Designing a minibinder for a DUF6146 family protein

The starting design is a 66-residue minibinder with three helices: NSEGMTEEERQARRREFYRYIFKALRNGVKFSDEDFDELDRKYGDDPLLKYVIDALREAKEEAEAQ

Its target is a DUF6146 family protein from Flavobacteriaceae: MKSTAHYYLIILLCLVTVYSCNMTKIKQDANTNEEPVVIKNDSLSYEITIIDPGFTNYLNTVARPPGYHSLIFLENKNRLYVSVWNSRVNSPTNFNPNVYSNIIDYDPFINYGYDVNYKLFNYFEFAQRKYRMRLR

Predicted complex (target, then binder):
Amino acid sequence: MKSTAHYYLIILLCLVTVYSCNMTKIKQDANTNEEPVVIKNDSLSYEITIIDPGFTNYLNTVARPPGYHSLIFLENKNRLYVSVWNSRVNSPTNFNPNVYSNIIDYDPFINYGYDVNYKLFNYFEFAQRKYRMRLR
Amino acid sequence: NSEGMTEEERQARRREFYRYIFKALRNGVKFSDEDFDELDRKYGDDPLLKYVIDALREAKEEAEAQ
Repeated sequence: MKSTAHYYLIILLCLVTVYSCNMTKIKQDANTNEEPVVIKNDSLSYEITIIDPGFTNYLNTVARPPGYHSLIFLENKNRLYVSVWNSRVNSPTNFNPNVYSNIIDYDPFINYGYDVNYKLFNYFEFAQRKYRMRLR
Repeated sequence: NSEGMTEEERQARRREFYRYIFKALRNGVKFSDEDFDELDRKYGDDPLLKYVIDALREAKEEAEAQ
């Protein structure tokens, strides 16, 4: 039977999943002291850190309040928006890498909860306005 | 052929689509016109998935127009 070899394989697989922690950093201005917006779900070890001047103000003023959009609506929009965003990250000769600076790690099968989806959705809404572009 | 498809079957096809798309995009894949035609043929009968396919195709078309 196996044994210690299978045990080490299982440990290695666990280490890979832990090492693949769902963390994303979007930093759109390297020279700002703007406080980051941290979008997280601690029970999932999931975090998106966004440093994009004006986003905190957008969340507090322009964004629709939490509860206005359903979770299902937010999840569907985020699947679409992340897909388009990541496709543009993959095309840096055609899309400004100072805008589309990093892949956003979003798994369409994980229930990140309302707060994560709400803030991520509003980042995309904010970014479309700030950078004068449409993700859709 | 979404006619007669159960909700469970529709959700399974949506999971298959999103698993493929998100994995490809994380790995740096750039979809060709041929890829979009195949996606549209396979998944385009679902309005939610067609909307995603069309959005990704538009992003490629915008890149080509530059």

On the binder's first helix, Arg15, Tyr18, Arg19 and Phe22 cover a patch around target Arg79, Pro108 and Phe109, while Leu25 lies against target Ser83, Asn86 and Ser87. The third helix runs from target Leu80 and Arg136, past Arg88, to the target loop holding Asn94 and Phe95.

Every structure and outcome here is computed, not measured. Each variant is made from the running best, initially the starting design, and compared with it. Residues belong to the binder unless identified as the target's.

1. What happens with isoleucine in place of Tyr18 and glutamate in place of Arg19? Tyr18 rests against target Arg79, Pro108 and Phe109, and Arg19 also meets that phenylalanine. Prediction: The pair is expected to reduce affinity greatly. The binder cannot be placed reliably. Losing a broad aromatic surface may matter, but the charge reversal is not tested separately.

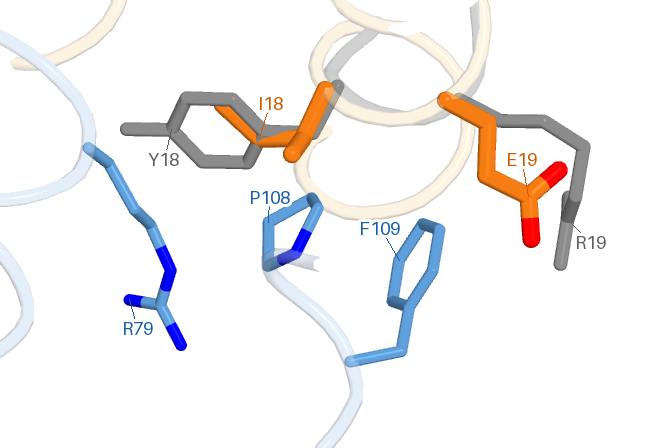
Isoleucine in place of Tyr18 and glutamate in place of Arg19, overlaid on the earlier pose, with old side chains gray, new ones orange, and target Arg79, Pro108 and Phe109 blue. The close-ups each come from a single predicted structure, whose polar contacts are dashed; the text follows the consensus of the predictions, so the two can differ.

2. What follows from aspartate in place of Leu25, aspartate in place of Glu58 and phenylalanine in place of Glu62? Leu25 touches target Ser83, Asn86 and Ser87, and the glutamates form salt bridges with target Arg136 and Arg88, respectively. Prediction: Modelled binding is much weaker, with no dependable arrangement of the complex. Burying a charge at position 25 or disturbing the salt bridges could each contribute.

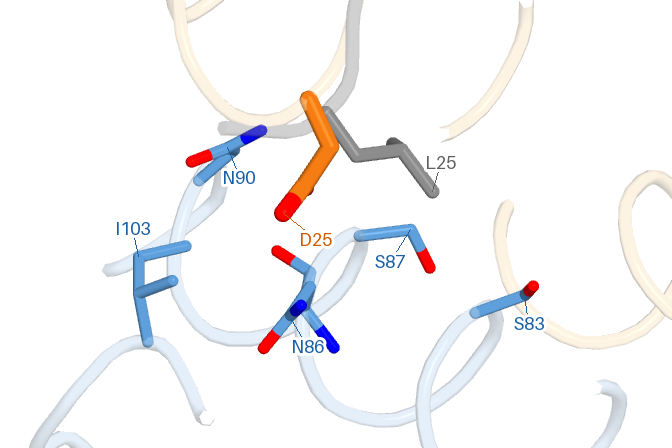
Aspartate in place of Leu25, overlaid on the earlier pose beside target Ser83, Asn86, Ser87 and Asn90.

3. How does the design fare with glutamate in place of Gln11, alanine in place of Tyr51 and isoleucine in place of Val52? Gln11 has no lasting contact, Tyr51 meets target Leu80 and Arg136, and Val52 meets the same leucine. Prediction: Modelled binding is much stronger, and all three edits enter the running best. Glu11 stays free, Ala51 only grazes the tyrosine's partners, and Ile52 and Ala55 lie against target Leu80. Removing the bulky ring may let the helix settle around that leucine, though no edit is isolated.

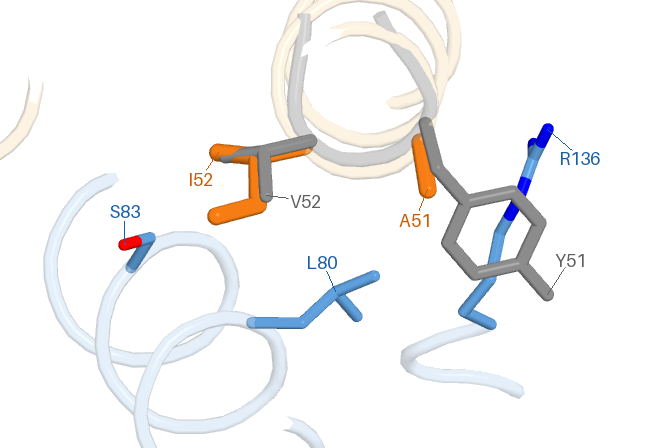
Alanine in place of Tyr51 and isoleucine in place of Val52, with target Leu80, Ser83 and Arg136.

4. What about glycine in place of Leu25, glutamine in place of Arg26 and isoleucine in place of Leu56? Leu25 contacts target Ser83 and Ser87, Arg26 brushes target Tyr106, and Leu56 meets target Ser83 and Val84. Prediction: A large loss of affinity is expected, and the binder's position is uncertain. Glycine removes a packing side chain and tends to loosen helices, which is one possible cause.

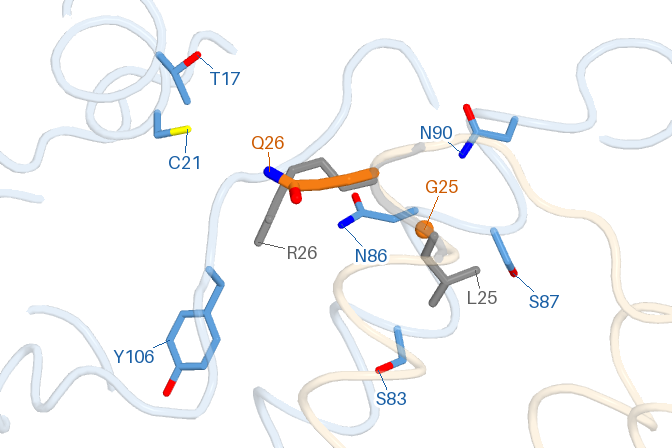
Glycine in place of Leu25 and glutamine in place of Arg26, with target Ser83, Ser87 and Tyr106.

5. What comes of tyrosine in place of Asp54 and asparagine in place of Ala63? Asp54 skims target Arg136, while Ala63 sits against target Asn94 and Phe95, its backbone hydrogen-bonded to the former. Prediction: These edits are expected to reduce affinity sharply. Tyr54 finds no stable partner, while Asn63 touches both loop residues and hydrogen-bonds to target Asn94. The contacts do not explain so large a loss.

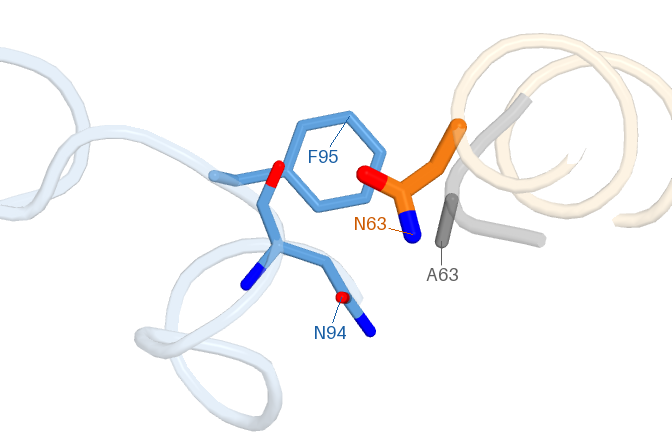
Asparagine in place of Ala63, with target Asn94 and Phe95.

6. What is the effect of glutamine in place of Glu11, glutamate in place of Arg19 and valine in place of Leu25? Glu11 has no regular partner, Arg19 meets target Phe109, and Leu25 meets target Ser83 and Ser87. Prediction: Computed binding is about the same, so the running best stands. Glu19 still touches target Phe109, and Val25 lies against target Asn86 and Ser87, keeping the backbone hydrogen bond to target Asn90. A smaller aliphatic residue seems acceptable here, and the tolerance of Glu19 points to Tyr18 as the likelier loss in variant 1.

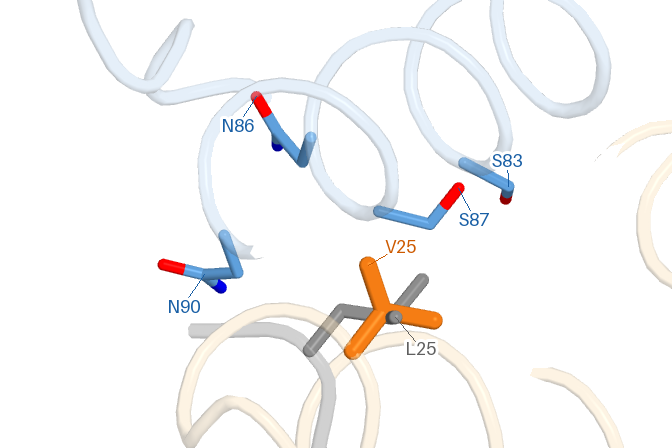
Valine in place of Leu25, with target Ser83, Asn86, Ser87 and Asn90.

7. How does binding respond to alanine in place of Arg15, tyrosine in place of Val29 and glycine in place of Ala51? Arg15 rests on target Phe109, Val29 grazes target Asn90, and Ala51 grazes target Leu80 and Arg136. Prediction: Expected affinity is essentially unchanged, and the edits are not kept. Each new residue has its predecessor's contacts, suggesting that the old side chains contribute little directly.

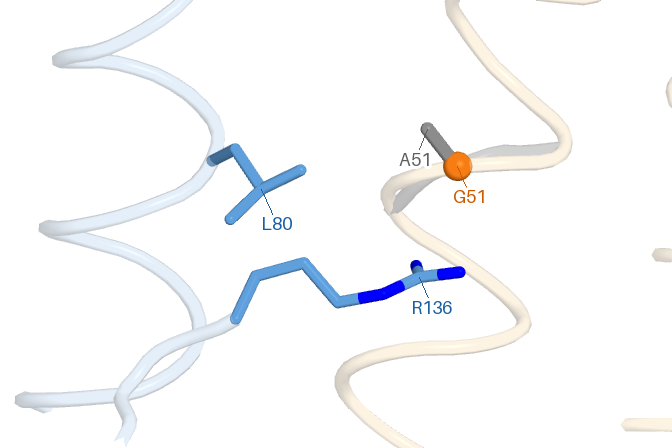
Glycine in place of Ala51, with target Leu80 and Arg136.

8. What happens with lysine in place of Arg26 and arginine in place of Asp54? The old residues lightly touch target Tyr106 and Arg136, respectively. Prediction: Modelled binding is weaker. Lys26 forms a salt bridge with target Asp105, while Arg54 has no lasting contact. A positive charge near target Arg136 may outweigh the new bridge.

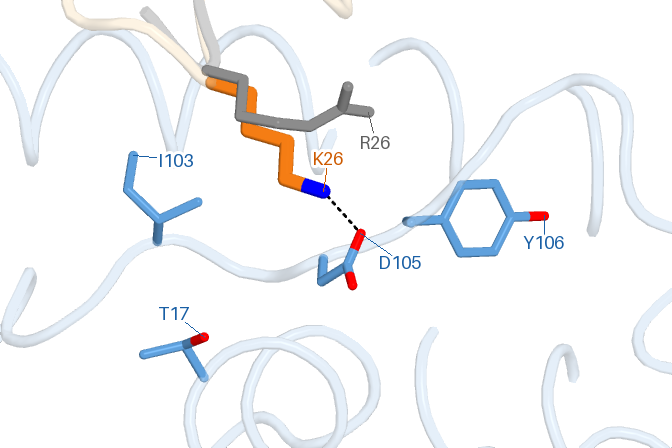
Lysine in place of Arg26, with target Asp105 and Tyr106.

9. What results from methionine in place of Phe22, glutamate in place of Ala51 and methionine in place of Ala59? Phe22 sits among target Arg79, Val82 and Pro108. Ala51 skims target Leu80 and Arg136, and Ala59 skims target Ser87, Arg88 and Phe95. Prediction: The combination is expected to reduce affinity greatly. All three new side chains lie against the target, but Ala55 leaves target Leu80 and Glu62 loses its bridge to target Arg88. Added bulk may displace the third helix, and the missing aromatic ring may also count.

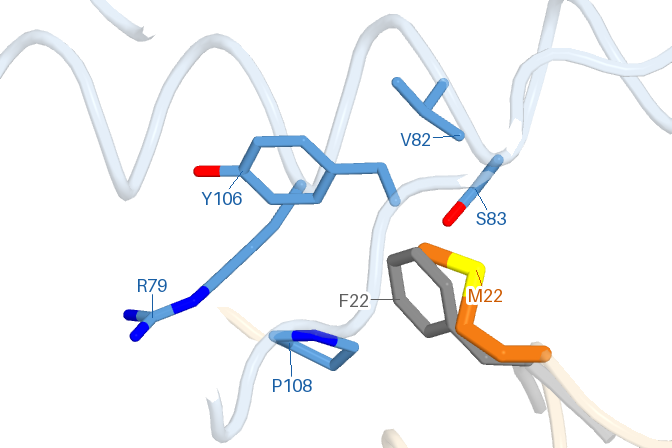
Methionine in place of Phe22, with target Arg79, Val82, Ser83 and Pro108.

10. What about valine in place of Phe22, phenylalanine in place of Ala51 and glycine in place of Ala63? Phe22 contacts target Arg79, Val82 and Pro108, Ala51 brushes target Leu80 and Arg136, and Ala63 meets target Asn94 and Phe95. Prediction: Computed binding is far weaker, and no trustworthy placement emerges. Valine may underfill the ring's site, while phenylalanine returns bulk to position 51.

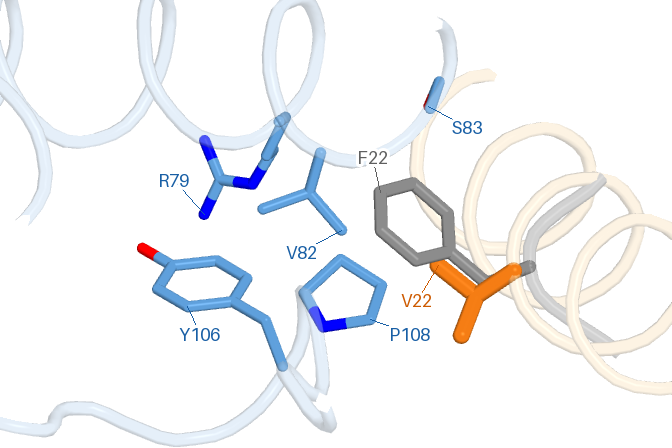
Valine in place of Phe22, overlaid on the earlier pose beside target Arg79, Val82 and Pro108.

11. How does the design fare with tryptophan in place of Phe22 and aspartate in place of Glu58? Phe22 lies against target Arg79, Val82 and Pro108, and Glu58 just reaches target Arg136. Prediction: Affinity is expected to fall steeply. Trp22 shifts to target Tyr106, Asp107 and Pro108, hydrogen-bonding to the tyrosine's backbone, and Asp58 forms a salt bridge with target Arg136. The larger ring may not fit where phenylalanine does.

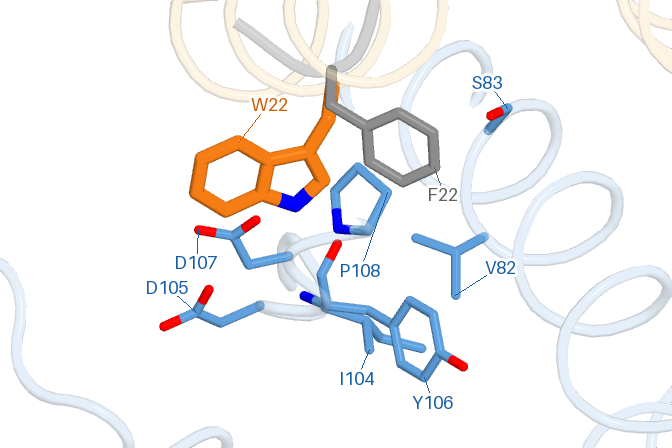
Tryptophan in place of Phe22, with target Val82, Tyr106, Asp107 and Pro108.

12. What follows from arginine in place of Tyr18, glutamate in place of Arg19 and alanine in place of Leu56? The first two together cover target Arg79, Pro108 and Phe109, and Leu56 covers target Ser83 and Val84. Prediction: Modelled binding is much weaker, with the binder's placement unresolved. Since Glu19 is tolerated in variant 6, likelier causes are repulsion between Arg18 and target Arg79, and lost packing at position 56.

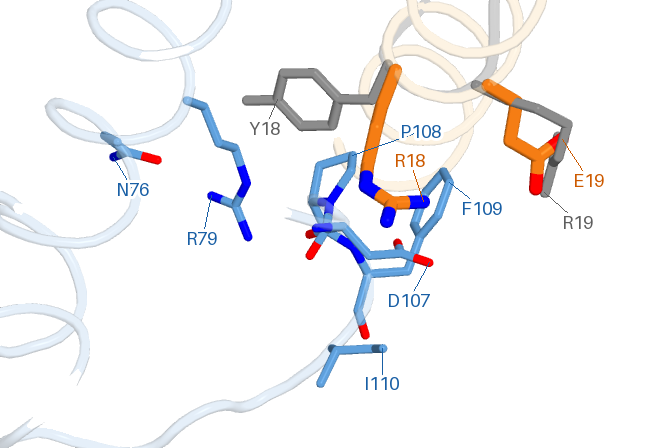
Arginine in place of Tyr18 and glutamate in place of Arg19, overlaid on the earlier pose beside target Arg79, Pro108 and Phe109.

13. What is the effect of glutamine in place of Glu58 and isoleucine in place of Ala63? Glu58 grazes target Arg136, and Ala63 nestles against target Asn94 and Phe95. Prediction: The pair is expected to reduce affinity substantially. Gln58 keeps the light contact, but Ile63 no longer holds the target loop, perhaps because a branched side chain is too bulky there.

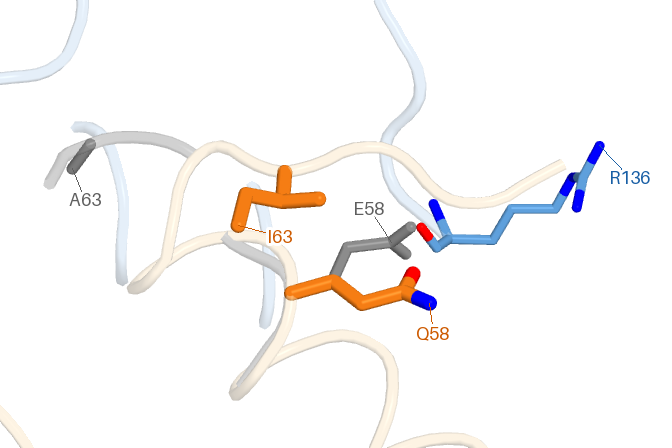
Isoleucine in place of Ala63 and glutamine in place of Glu58, with target Arg136 and the old binder overlaid on the new pose.

14. What comes of glutamate in place of Asp35 and aspartate in place of Ala59? Asp35, on the second helix, has no regular target partner, and Ala59 skims target Ser87, Arg88 and Phe95. Prediction: The edits are expected to enhance affinity, and both enter the running best. Glu35 stays free, while Asp59 touches target Phe95 and takes over from Glu62 in the salt bridge to target Arg88. This pairing of a short acid with arginine is the likelier cause, though it is not tested alone.

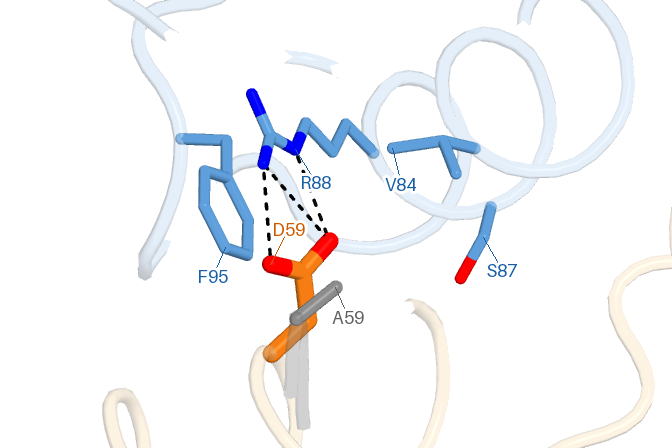
Aspartate in place of Ala59, with target Val84, Ser87, Arg88 and Phe95.

15. How does binding respond to tyrosine in place of Leu25 and leucine in place of Ala51? Leu25 meets target Ser83 and Ser87, and Ala51 brushes target Leu80. Prediction: Computed binding is far weaker. Tyr25 lies against target Asn86 and Ser87, and Leu51 adds no contact. Phe22 slips off target Arg79 and Val82, and Tyr18 off target Phe109, suggesting that the extra bulk shifts the first helix.

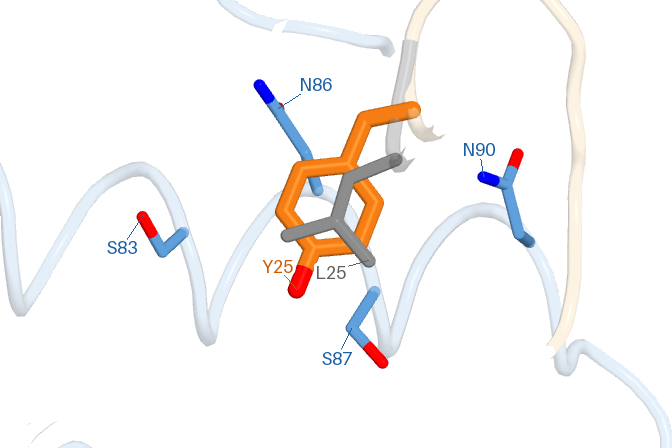
Tyrosine in place of Leu25, with target Ser83, Asn86, Ser87 and Asn90.

16. What happens with threonine in place of Leu25, tyrosine in place of Leu56 and threonine in place of Asp59? Leu25 rests on target Ser83 and Ser87, Leu56 grazes those and target Val84, and Asp59 engages target Arg88 and Phe95. Prediction: A large drop in affinity is expected, and the complex cannot be modelled with confidence. Lost charge at 59, polarity at 25 and bulk at 56 are all plausible causes.

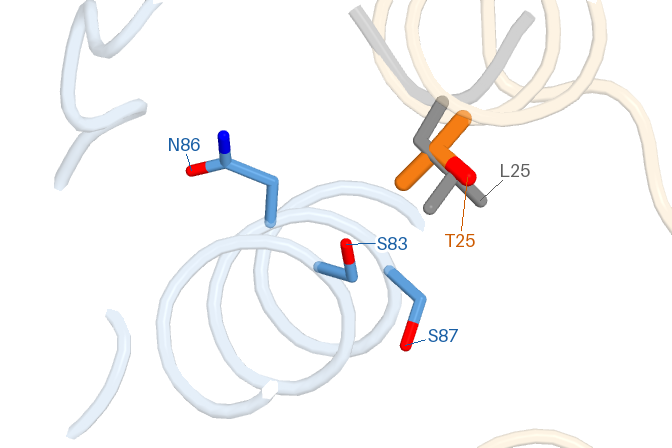
Threonine in place of Leu25, with target Ser83, Asn86 and Ser87.

17. What results from isoleucine in place of Tyr18 and tyrosine in place of Leu56? Tyr18 spans target Arg79, Pro108 and Phe109, and Leu56 skims target Ser83, Val84 and Ser87. Prediction: Modelled binding is much weaker. Tyr56 hydrogen-bonds to the backbone of target Ser83, but Ile18 misses target Phe109 and Arg26 loses a salt bridge to target Asp105. Target Arg79 pairs with Glu11 yet lies near the like charges of binder Arg14 and Arg15, so the first helix probably sits less favorably.

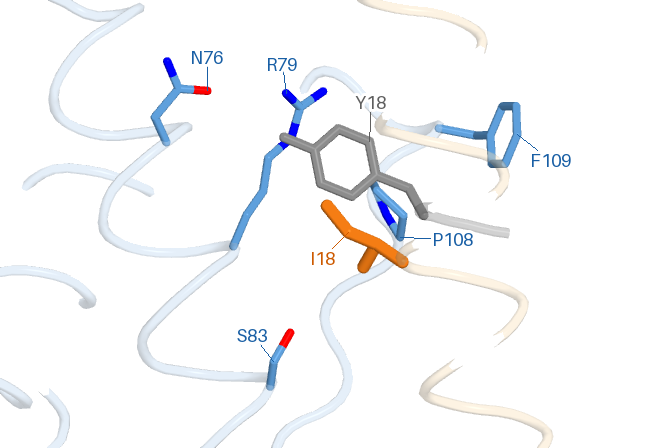
Isoleucine in place of Tyr18, with target Arg79, Pro108 and Phe109.

18. What about methionine in place of Leu48 and methionine in place of Gln66? Leu48 rests against target Asn76, and Gln66 just reaches target Asn94. Prediction: These edits are expected to reduce affinity. Both methionines keep the old contacts, which leaves the loss unexplained.

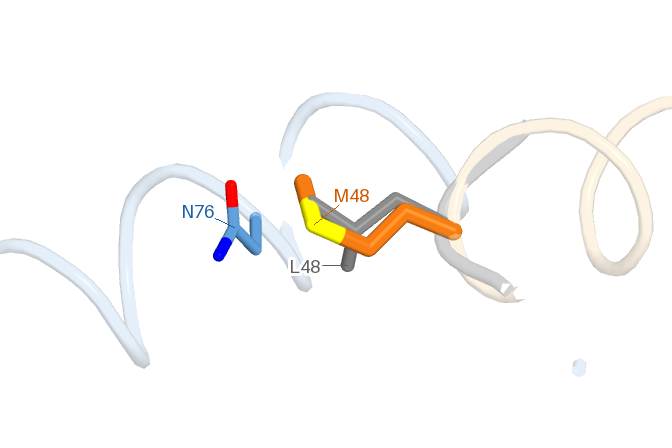
Methionine in place of Leu48, with target Asn76.

The overall best is variant 14, which carries Glu11, Glu35, Ala51, Ile52 and Asp59. Its predicted binding is much stronger than the starting design's, and its interface is modelled with confidence.

Its sequence is: NSEGMTEEEREARRREFYRYIFKALRNGVKFSDEEFDELDRKYGDDPLLKAIIDALREDKEEAEAQ

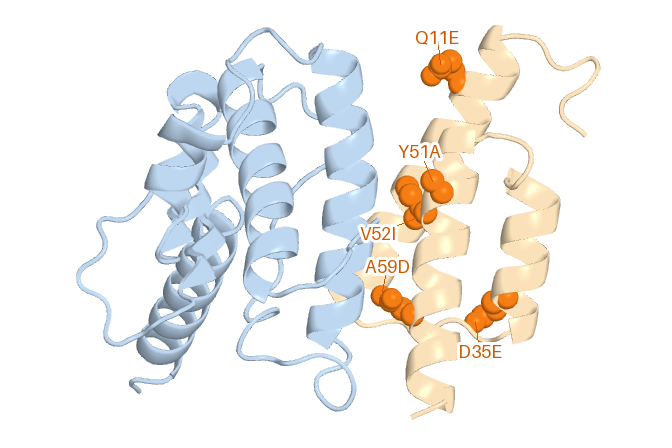
The whole final complex, with the target pale blue, the binder pale orange and the side chains that differ from the start as orange spheres.

On the binder's first helix, the predictions favor aromatic Tyr18 and Phe22 over target Arg79, Val82, Pro108 and Phe109, and an aliphatic leucine or valine at 25 beside target Ser87. Every variant that replaces either ring has much weaker predicted binding, even with tryptophan at 22. Positions 15 and 19 appear more forgiving, and Arg26 supplies a positive partner for target Asp105.

On the third helix, they favor a small residue at 51 beside Ile52 at target Leu80, leucine at 56, and alanine at 63 against target Asn94. Acidic Glu58 and Asp59 complement target Arg136 and Arg88, respectively.

Because the edits come in groups, these preferences are inferences. The predictions argue against bulk at 51 or 63, tyrosine at 56, and glycine, polar or aromatic residues at 25. They favor preserving the fit of both helices over adding a hydrogen bond or salt bridge that disturbs it.